How does a small protein hold on to a β-sheet surface that mixes greasy side chains with charged ones? Covering hydrocarbon releases water, but covering a charge is costly unless a partner replaces that water. This is the problem posed by pyrroloquinoline quinone biosynthesis protein PqqD from an unclassified Candidatus Omnitrophota organism.

The target sequence, possibly one domain of the protein: MVSLENKFIRNNDIAWRVIDGEALVVSPKDSLIYPLNDVGARIWELLDGKRTVSDIASIICGEFEGDGKAIQDDVMDFIEDLSKAGLVNGAS

The starting binder, a helical miniprotein of 86 residues: SEKEFFKKRLKEYAEVFVEAFGINEEEFFAIFEEEDEDEELEEKLFDLILKYAKKIGGFTEEQLLKGFKKILKAVEKEVEEWKKKQ

Co-folded model of the target and the binder:
Amino acid sequence: MVSLENKFIRNNDIAWRVIDGEALVVSPKDSLIYPLNDVGARIWELLDGKRTVSDIASIICGEFEGDGKAIQDDVMDFIEDLSKAGLVNGAS
Amino acid sequence: SEKEFFKKRLKEYAEVFVEAFGINEEEFFAIFEEEDEDEELEEKLFDLILKYAKKIGGFTEEQLLKGFKKILKAVEKEVEEWKKKQ
Repeated sequence: MVSLENKFIRNNDIAWRVIDGEALVVSPKDSLIYPLNDVGARIWELLDGKRTVSDIASIICGEFEGDGKAIQDDVMDFIEDLSKAGLVNGAS
Repeated sequence: SEKEFFKKRLKEYAEVFVEAFGINEEEFFAIFEEEDEDEELEEKLFDLILKYAKKIGGFTEEQLLKGFKKILKAVEKEVEEWKKKQ
């Protein structure tokens, strides 16, 4: 389970590009081509090992419209999905 | 020019596959040095991506095509926006 106090960092083995405000993430190791919408692309960019999940959620709340609690939950769920797919690692 | 802008943006976005699949850079750049029409360029580029993805394995052609089409759609949108500013 992802915690708001956790920090995550993109795996160095993952290639990615921001495309028209969205993103394409490619993991050859996992045979995965993972498209991200605009919110997902922004979260992905912020996963630099320096920000907590809570920090990322706050930034997303300031940049996108929506219910703050719902955004926080969605950010946590999204990061958990990325972690399960091997695209990000815990930073420590 | 429009053609040069198209090539520049397509090359930049397609680098995600060059990095991910270890595509030979000389092969990659050579595609963009020819005087092909856009459709021929796109076909040659996708064929190169597919060639290298097959060496890795686990990717379907459908999966690769969806990713590639996302790039093409974005480049086409940027070309249209670039044309409006000229």

All structures and binding outcomes here are computed, and none is measured. Mutated residues belong to the binder, and the partners they touch belong to the target. Each design is built on, and compared with, the best so far, called the working design.

What happens with Glu35Val and Ala74Leu? Glu35, in a binder loop, has no steady contact, while Ala74 on helix 4 grazes Ile19 and Asp20.

Prediction: The pair ranks worse and is dropped. Val35 finds no steady partner, Leu74 only brushes the target's Leu24 and Pro35, and the binder shifts, pulling its Phe17 off Leu24 and Val26. That lost hydrophobic contact may be the cost, though either mutation could cause it.

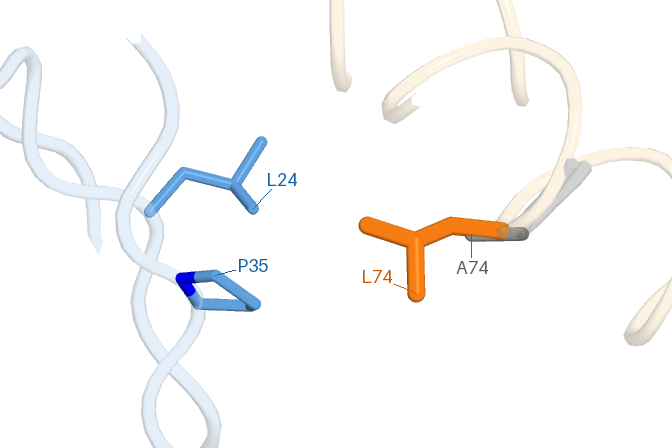
Ala74Leu near Leu24 and Pro35, with the old binder laid onto the new pose; the old side chain is gray, the new one orange and target residues blue. These views use one predicted model apiece and draw its polar contacts as dashes; the text counts only contacts that most of the models share.

What if Ala74Leu comes with Lys70Asp? Ala74 makes only glancing contacts, while Lys70, also on helix 4, forms a salt bridge with Glu22 and rests against Pro35.

Prediction: Computed binding is reduced, so the starting design stays. Leu74 now meets Ile19 and Glu22, but Asp70 hardly reaches Pro35 and loses the bridge. A short acid probably offers too little hydrocarbon here and sits poorly near Glu22.

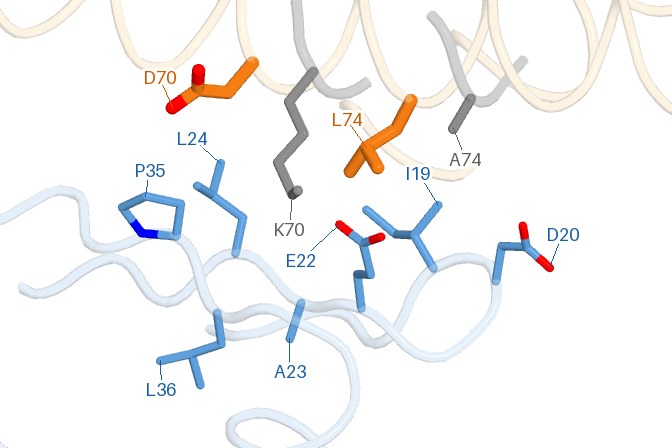
Lys70Asp and Ala74Leu among Ile19, Glu22, Leu24 and Pro35.

How does the binder respond to Tyr13Arg and Phe59Gly? Tyr13 on helix 1 leans on Ile19, and Phe59, in a loop, nestles among Pro28, Ser31, Leu32 and Ile33.

Prediction: This design ranks far worse and is discarded. Arg13 touches Ile19 and Leu24, while Gly59 makes only a backbone hydrogen bond with Asp30. The pose shifts, and the binder's Gly57 and Gln63 lose their hydrogen bonds to Ser31. Removing the ring likely takes away an anchor, although Arg13 may contribute.

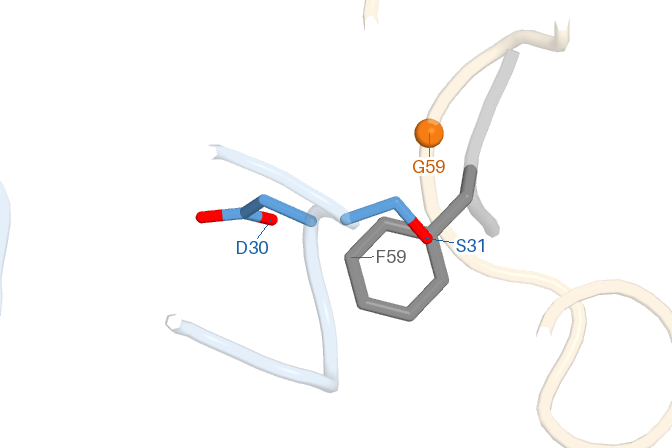
Phe59Gly beside Asp30 and Ser31, with the old binder laid onto the new pose.

What about Phe59Leu with Lys77His? Phe59 covers the patch from Pro28 to Ile33, and Lys77 on helix 4 lies against Asp20 in a salt bridge.

Prediction: The pair is predicted to be very harmful and is dropped. No reliable bound arrangement emerges, so new contacts cannot be read. Leucine may not substitute for a broad, flat ring, and mostly neutral histidine is a weak partner for an acid.

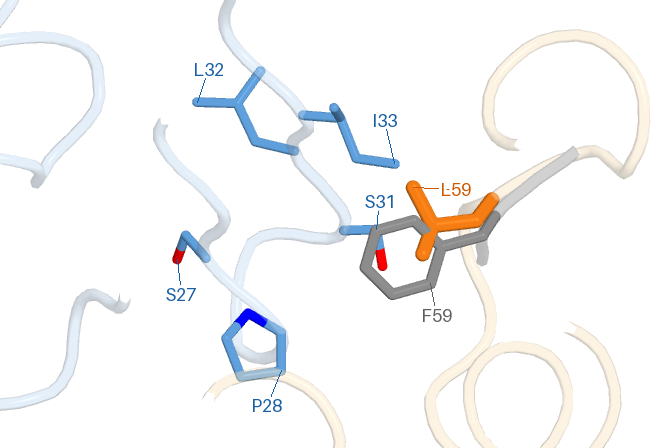
Phe59Leu near Pro28, Ser31, Leu32 and Ile33, with the variant laid onto the earlier pose.

Where do Glu15Arg and Ile71Gln lead? Glu15 on helix 1 just reaches Arg17, and Ile71 on helix 4 presses against Leu24.

Prediction: Modelled binding is greatly reduced, leaving the starting design in place. Again the complex cannot be placed with confidence. Plausibly, Arg15 repels the target's Arg17, while a polar amide suits Leu24 poorly.

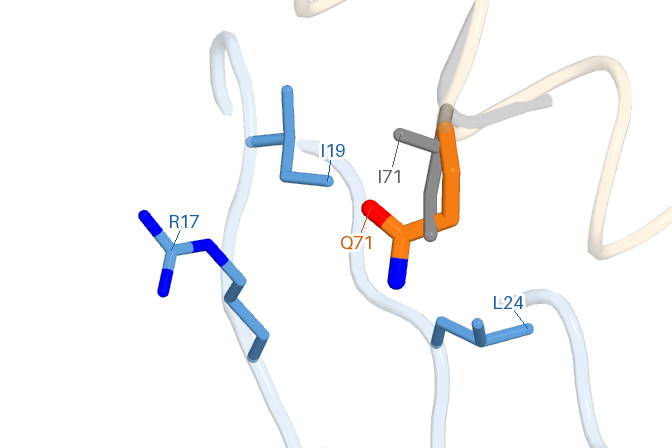
Ile71Gln with Arg17, Ile19 and Leu24.

And Ala74Leu alongside Glu81Lys? Ala74 skims Ile19 and Asp20, while Glu81, farther along helix 4, has no lasting contact.

Prediction: The pair is computed to be favorable and becomes the working design. Leu74 settles against Ile19 and Glu22, Lys81 bridges to Asp20, and the binder's Ile71 also reaches Ile19. Added burial and complementary charge may work together. Since Leu74 also appears in two losing designs, its companion evidently matters.

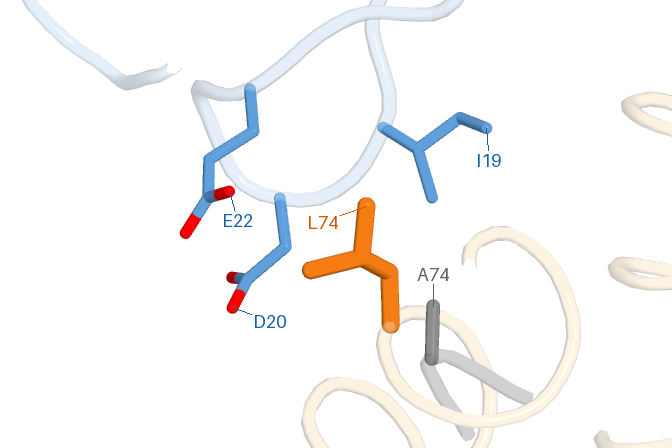
Ala74Leu beside Ile19, Asp20 and Glu22.

What follows from Tyr13Asn and Leu64Val? Tyr13 contacts Ile19, and Leu64 on helix 4 contacts Ile33.

Prediction: The design ranks better, and both mutations are carried forward. Each smaller side chain keeps its partner. Elsewhere, the binder's Lys77 gains a salt bridge with Glu22, and its Glu78 no longer crowds the like-charged Asp20. Helix 4 may sit more comfortably, but the mutated residues' own contacts do not explain the gain.

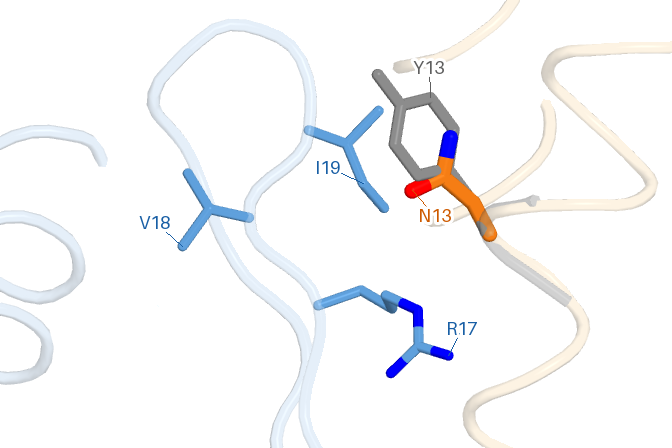
Tyr13Asn next to Arg17, Val18 and Ile19.

How do Lys70Arg and Glu78Lys fare? Lys70 pairs with Glu22 and lies over Leu24 and Pro35, while Glu78 on helix 4 touches Ile19 and Asp20.

Prediction: This version is predicted to bind worse and is set aside. Arg70 keeps those contacts and adds a hydrogen bond to the Leu36 backbone. Lys78 keeps the same neighbors without bridging to Asp20. The contacts leave the loss unexplained, and an extra hydrogen bond is clearly no guarantee.

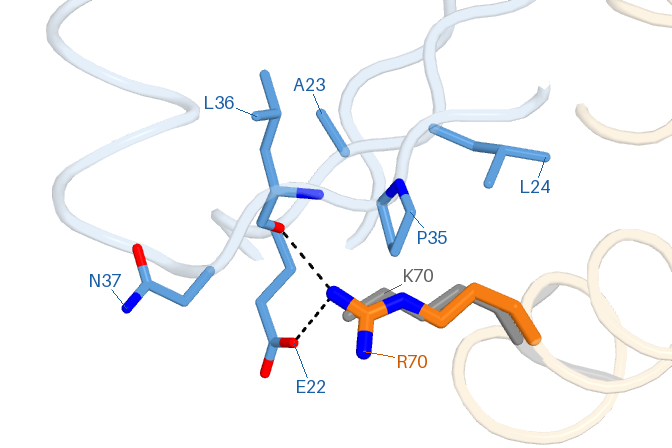
Lys70Arg with Glu22, Leu24, Pro35 and Leu36.

What do Ile71Thr and Glu78Thr do? Ile71 now spans Ile19 and Leu24, and Glu78 lies against Ile19 and Asp20.

Prediction: They are computed to be unfavorable and are not kept. Thr71 scarcely meets its two partners, and Thr78 retains only Asp20. These short, polar side chains probably leave the target's hydrophobic strands less well covered.

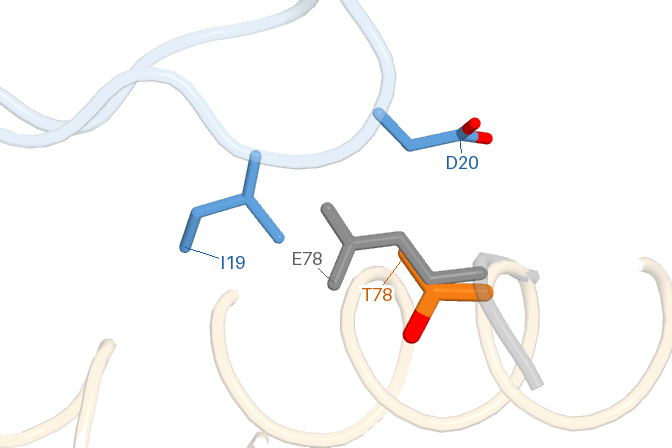
Glu78Thr near Ile19 and Asp20.

What of Lys70Phe with Val75Thr? Lys70 still bridges to Glu22 and touches Leu24 and Pro35, while Val75 on helix 4 brushes Ile19.

Prediction: Computed binding is improved, making this the working design. Phe70 gives up the salt bridge and lies across Ala23, Leu24 and Pro35, while Thr75 has no steady contact. A ring plausibly suits this nonpolar patch, especially as the binder's Lys77 already serves Glu22, but Thr75 may share the credit.

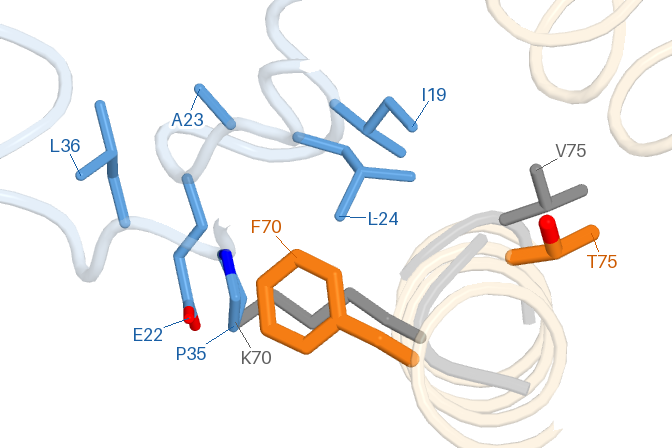
Lys70Phe and Val75Thr with Ile19, Ala23, Leu24 and Pro35.

What comes of Glu12Asp and Gln63Leu? Glu12 on helix 1 has a backbone hydrogen bond with Arg17, and Gln63 on helix 4 bonds to the backbone of Ser31.

Prediction: Modelled binding is essentially unchanged, so the working design stays. Asp12 keeps its bond and adds a salt bridge with Arg17, while Leu63 trades its bond for contact with Ile33. Gains and losses may cancel, or both may be small.

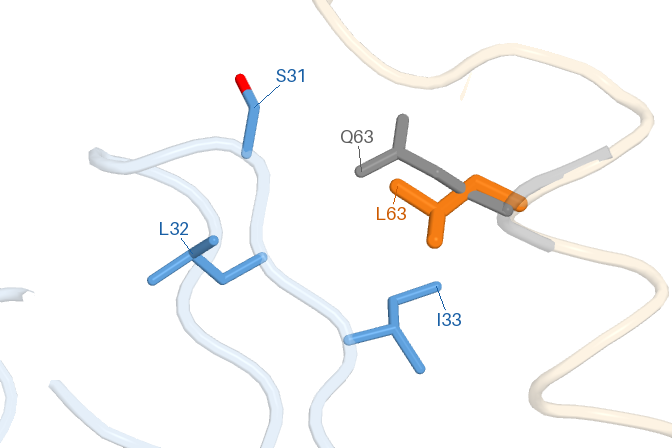
Gln63Leu beside Ser31, Leu32 and Ile33.

How about Asn13Asp and Phe21His, both on helix 1? Asn13 rests on Ile19, and Phe21 on Val26.

Prediction: The design ranks far worse and is dropped. Asp13 still meets Ile19, but His21 only grazes Val26, and the binder's Ile56 and Ile71 lose Pro28 and Ile19, respectively. A charge against isoleucine and a polar ring beside valine could each be costly to shield from water.

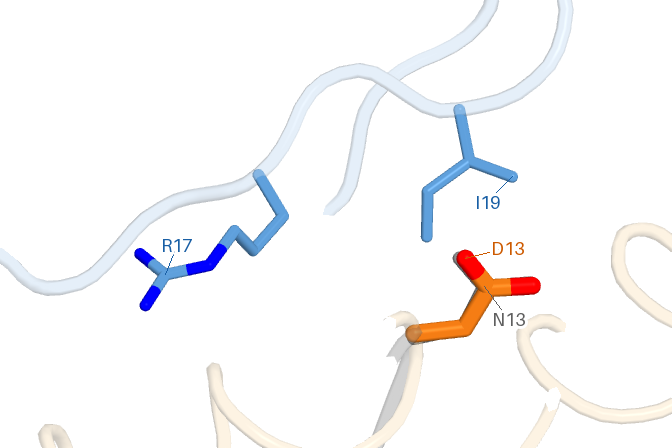
Asn13Asp near Arg17 and Ile19.

What if Asn13Phe is paired with Phe70Leu? Asn13 touches Ile19, and Phe70 covers Ala23, Leu24 and Pro35.

Prediction: The pair is predicted to be harmful and is not adopted. Phe13 gains no partner beyond Ile19, Leu70 keeps only Pro35, and the binder's Lys77 loses its bridge to Glu22. Position 70 may need breadth as well as greasiness, though Phe13 could also be responsible.

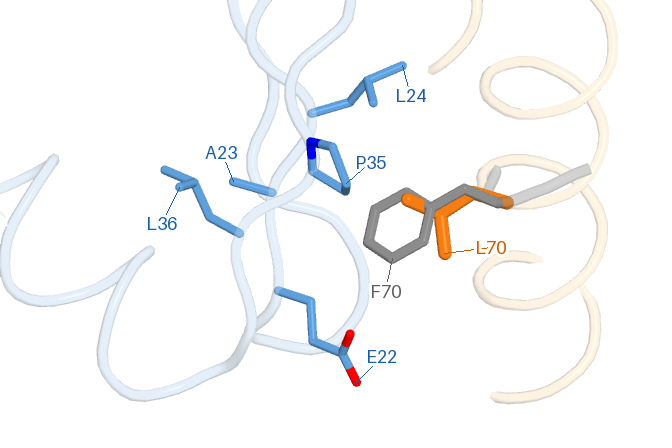
Phe70Leu with Ala23, Leu24 and Pro35.

What happens when Phe70Lys and Leu74Ala restore two starting residues? Phe70 spans Ala23, Leu24 and Pro35, and Leu74 meets Ile19 and Glu22.

Prediction: The design is expected to bind worse, so the ring and the leucine stay. Lys70 bridges to Glu22, touches Leu24 and Pro35, and bonds to the Leu36 backbone. Ala74 reaches only Ile19, which the binder's Ile71 no longer contacts. The polar gains apparently do not repay the lost hydrophobic cover.

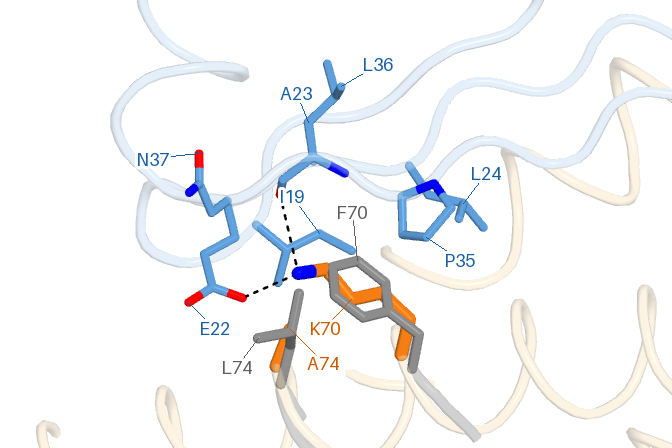
Phe70Lys and Leu74Ala among Ile19, Glu22, Leu24, Pro35 and Leu36.

How does the interface take Ala20Ile and Ile71Val? Ala20 on helix 1 sits against Val26, and Ile71 against Ile19 and Leu24.

Prediction: The pair is computed to be strongly unfavorable and is discarded. Ile20 reaches Ala15, Val26 and Pro28, yet Val71 loses Leu24. Extra bulk may crowd helix 1 while the shorter valine leaves a gap under helix 4, and the two effects cannot be separated.

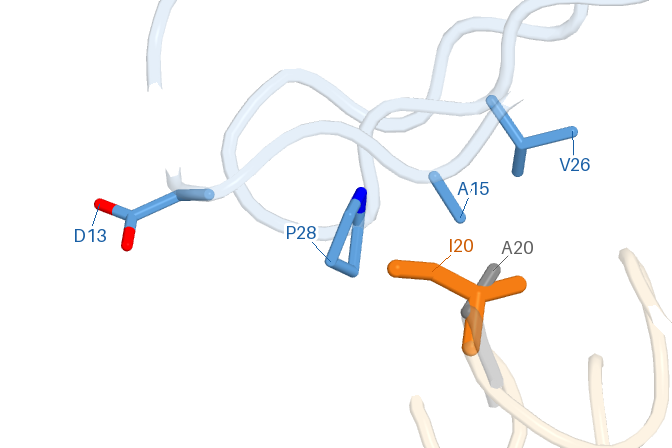
Ala20Ile among Ala15, Val26 and Pro28.

And Asn13Ile with Ala20Ser? Asn13 lies on Ile19, and Ala20 on Val26.

Prediction: The design ranks worse, and the working design stands. Ile13 keeps Ile19, and Ser20 touches Val26 and Pro28, while the binder's Ile71 loses Ile19 and its Lys77 loses Glu22. A hydroxyl may be unwelcome among these nonpolar neighbors, or Ile13 may disturb the fit.

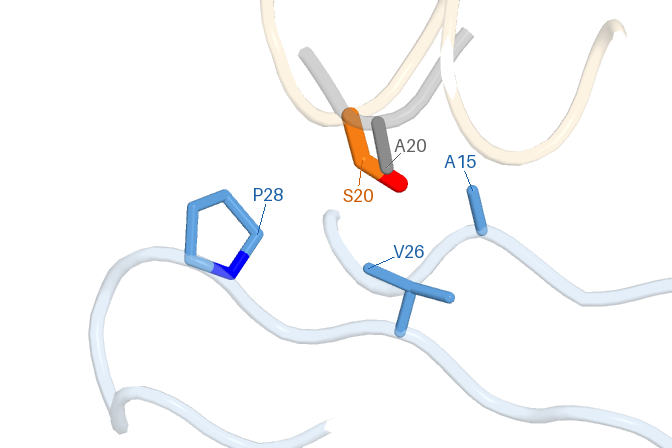
Ala20Ser near Ala15, Val26 and Pro28.

The best design overall carries Tyr13Asn, Leu64Val, Lys70Phe, Ala74Leu, Val75Thr and Glu81Lys. It ranks far better than the start, and its interface is predicted with confidence.

Its sequence: SEKEFFKKRLKENAEVFVEAFGINEEEFFAIFEEEDEDEELEEKLFDLILKYAKKIGGFTEEQVLKGFKFILKLTEKEVEKWKKKQ

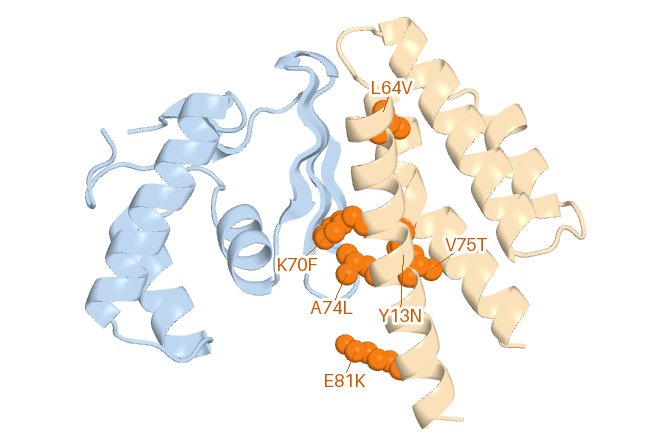
The whole final complex, with the target pale blue, the binder pale orange and side chains that differ from the start as orange spheres.

So what does this target want? With mutations tested only in pairs, the lessons are inferences. The predictions favor broad hydrophobic cover from helix 4, with Phe70 over the target's Ala23, Leu24 and Pro35, Ile71 across Ile19 and Leu24, and Leu74 against Ile19 and Glu22. They also favor the binder's Phe59 among Pro28, Ser31, Leu32 and Ile33. On helix 1, they support Phe21 and a small Ala20 against the target's Val26 and a compact, neutral Asn13 beside Ile19, while the unmutated Val16 and Phe17 cover more of the strands. Positive charge appears best placed where the binder's Lys77 and Lys81 meet Glu22 and Asp20.

The predictions discourage giving up the rings at binder positions 21, 59 and 70, shortening Ile71 or making it polar, and adding bulk or a hydroxyl at position 20. They also warn against trading hydrophobic cover for extra salt bridges or hydrogen bonds.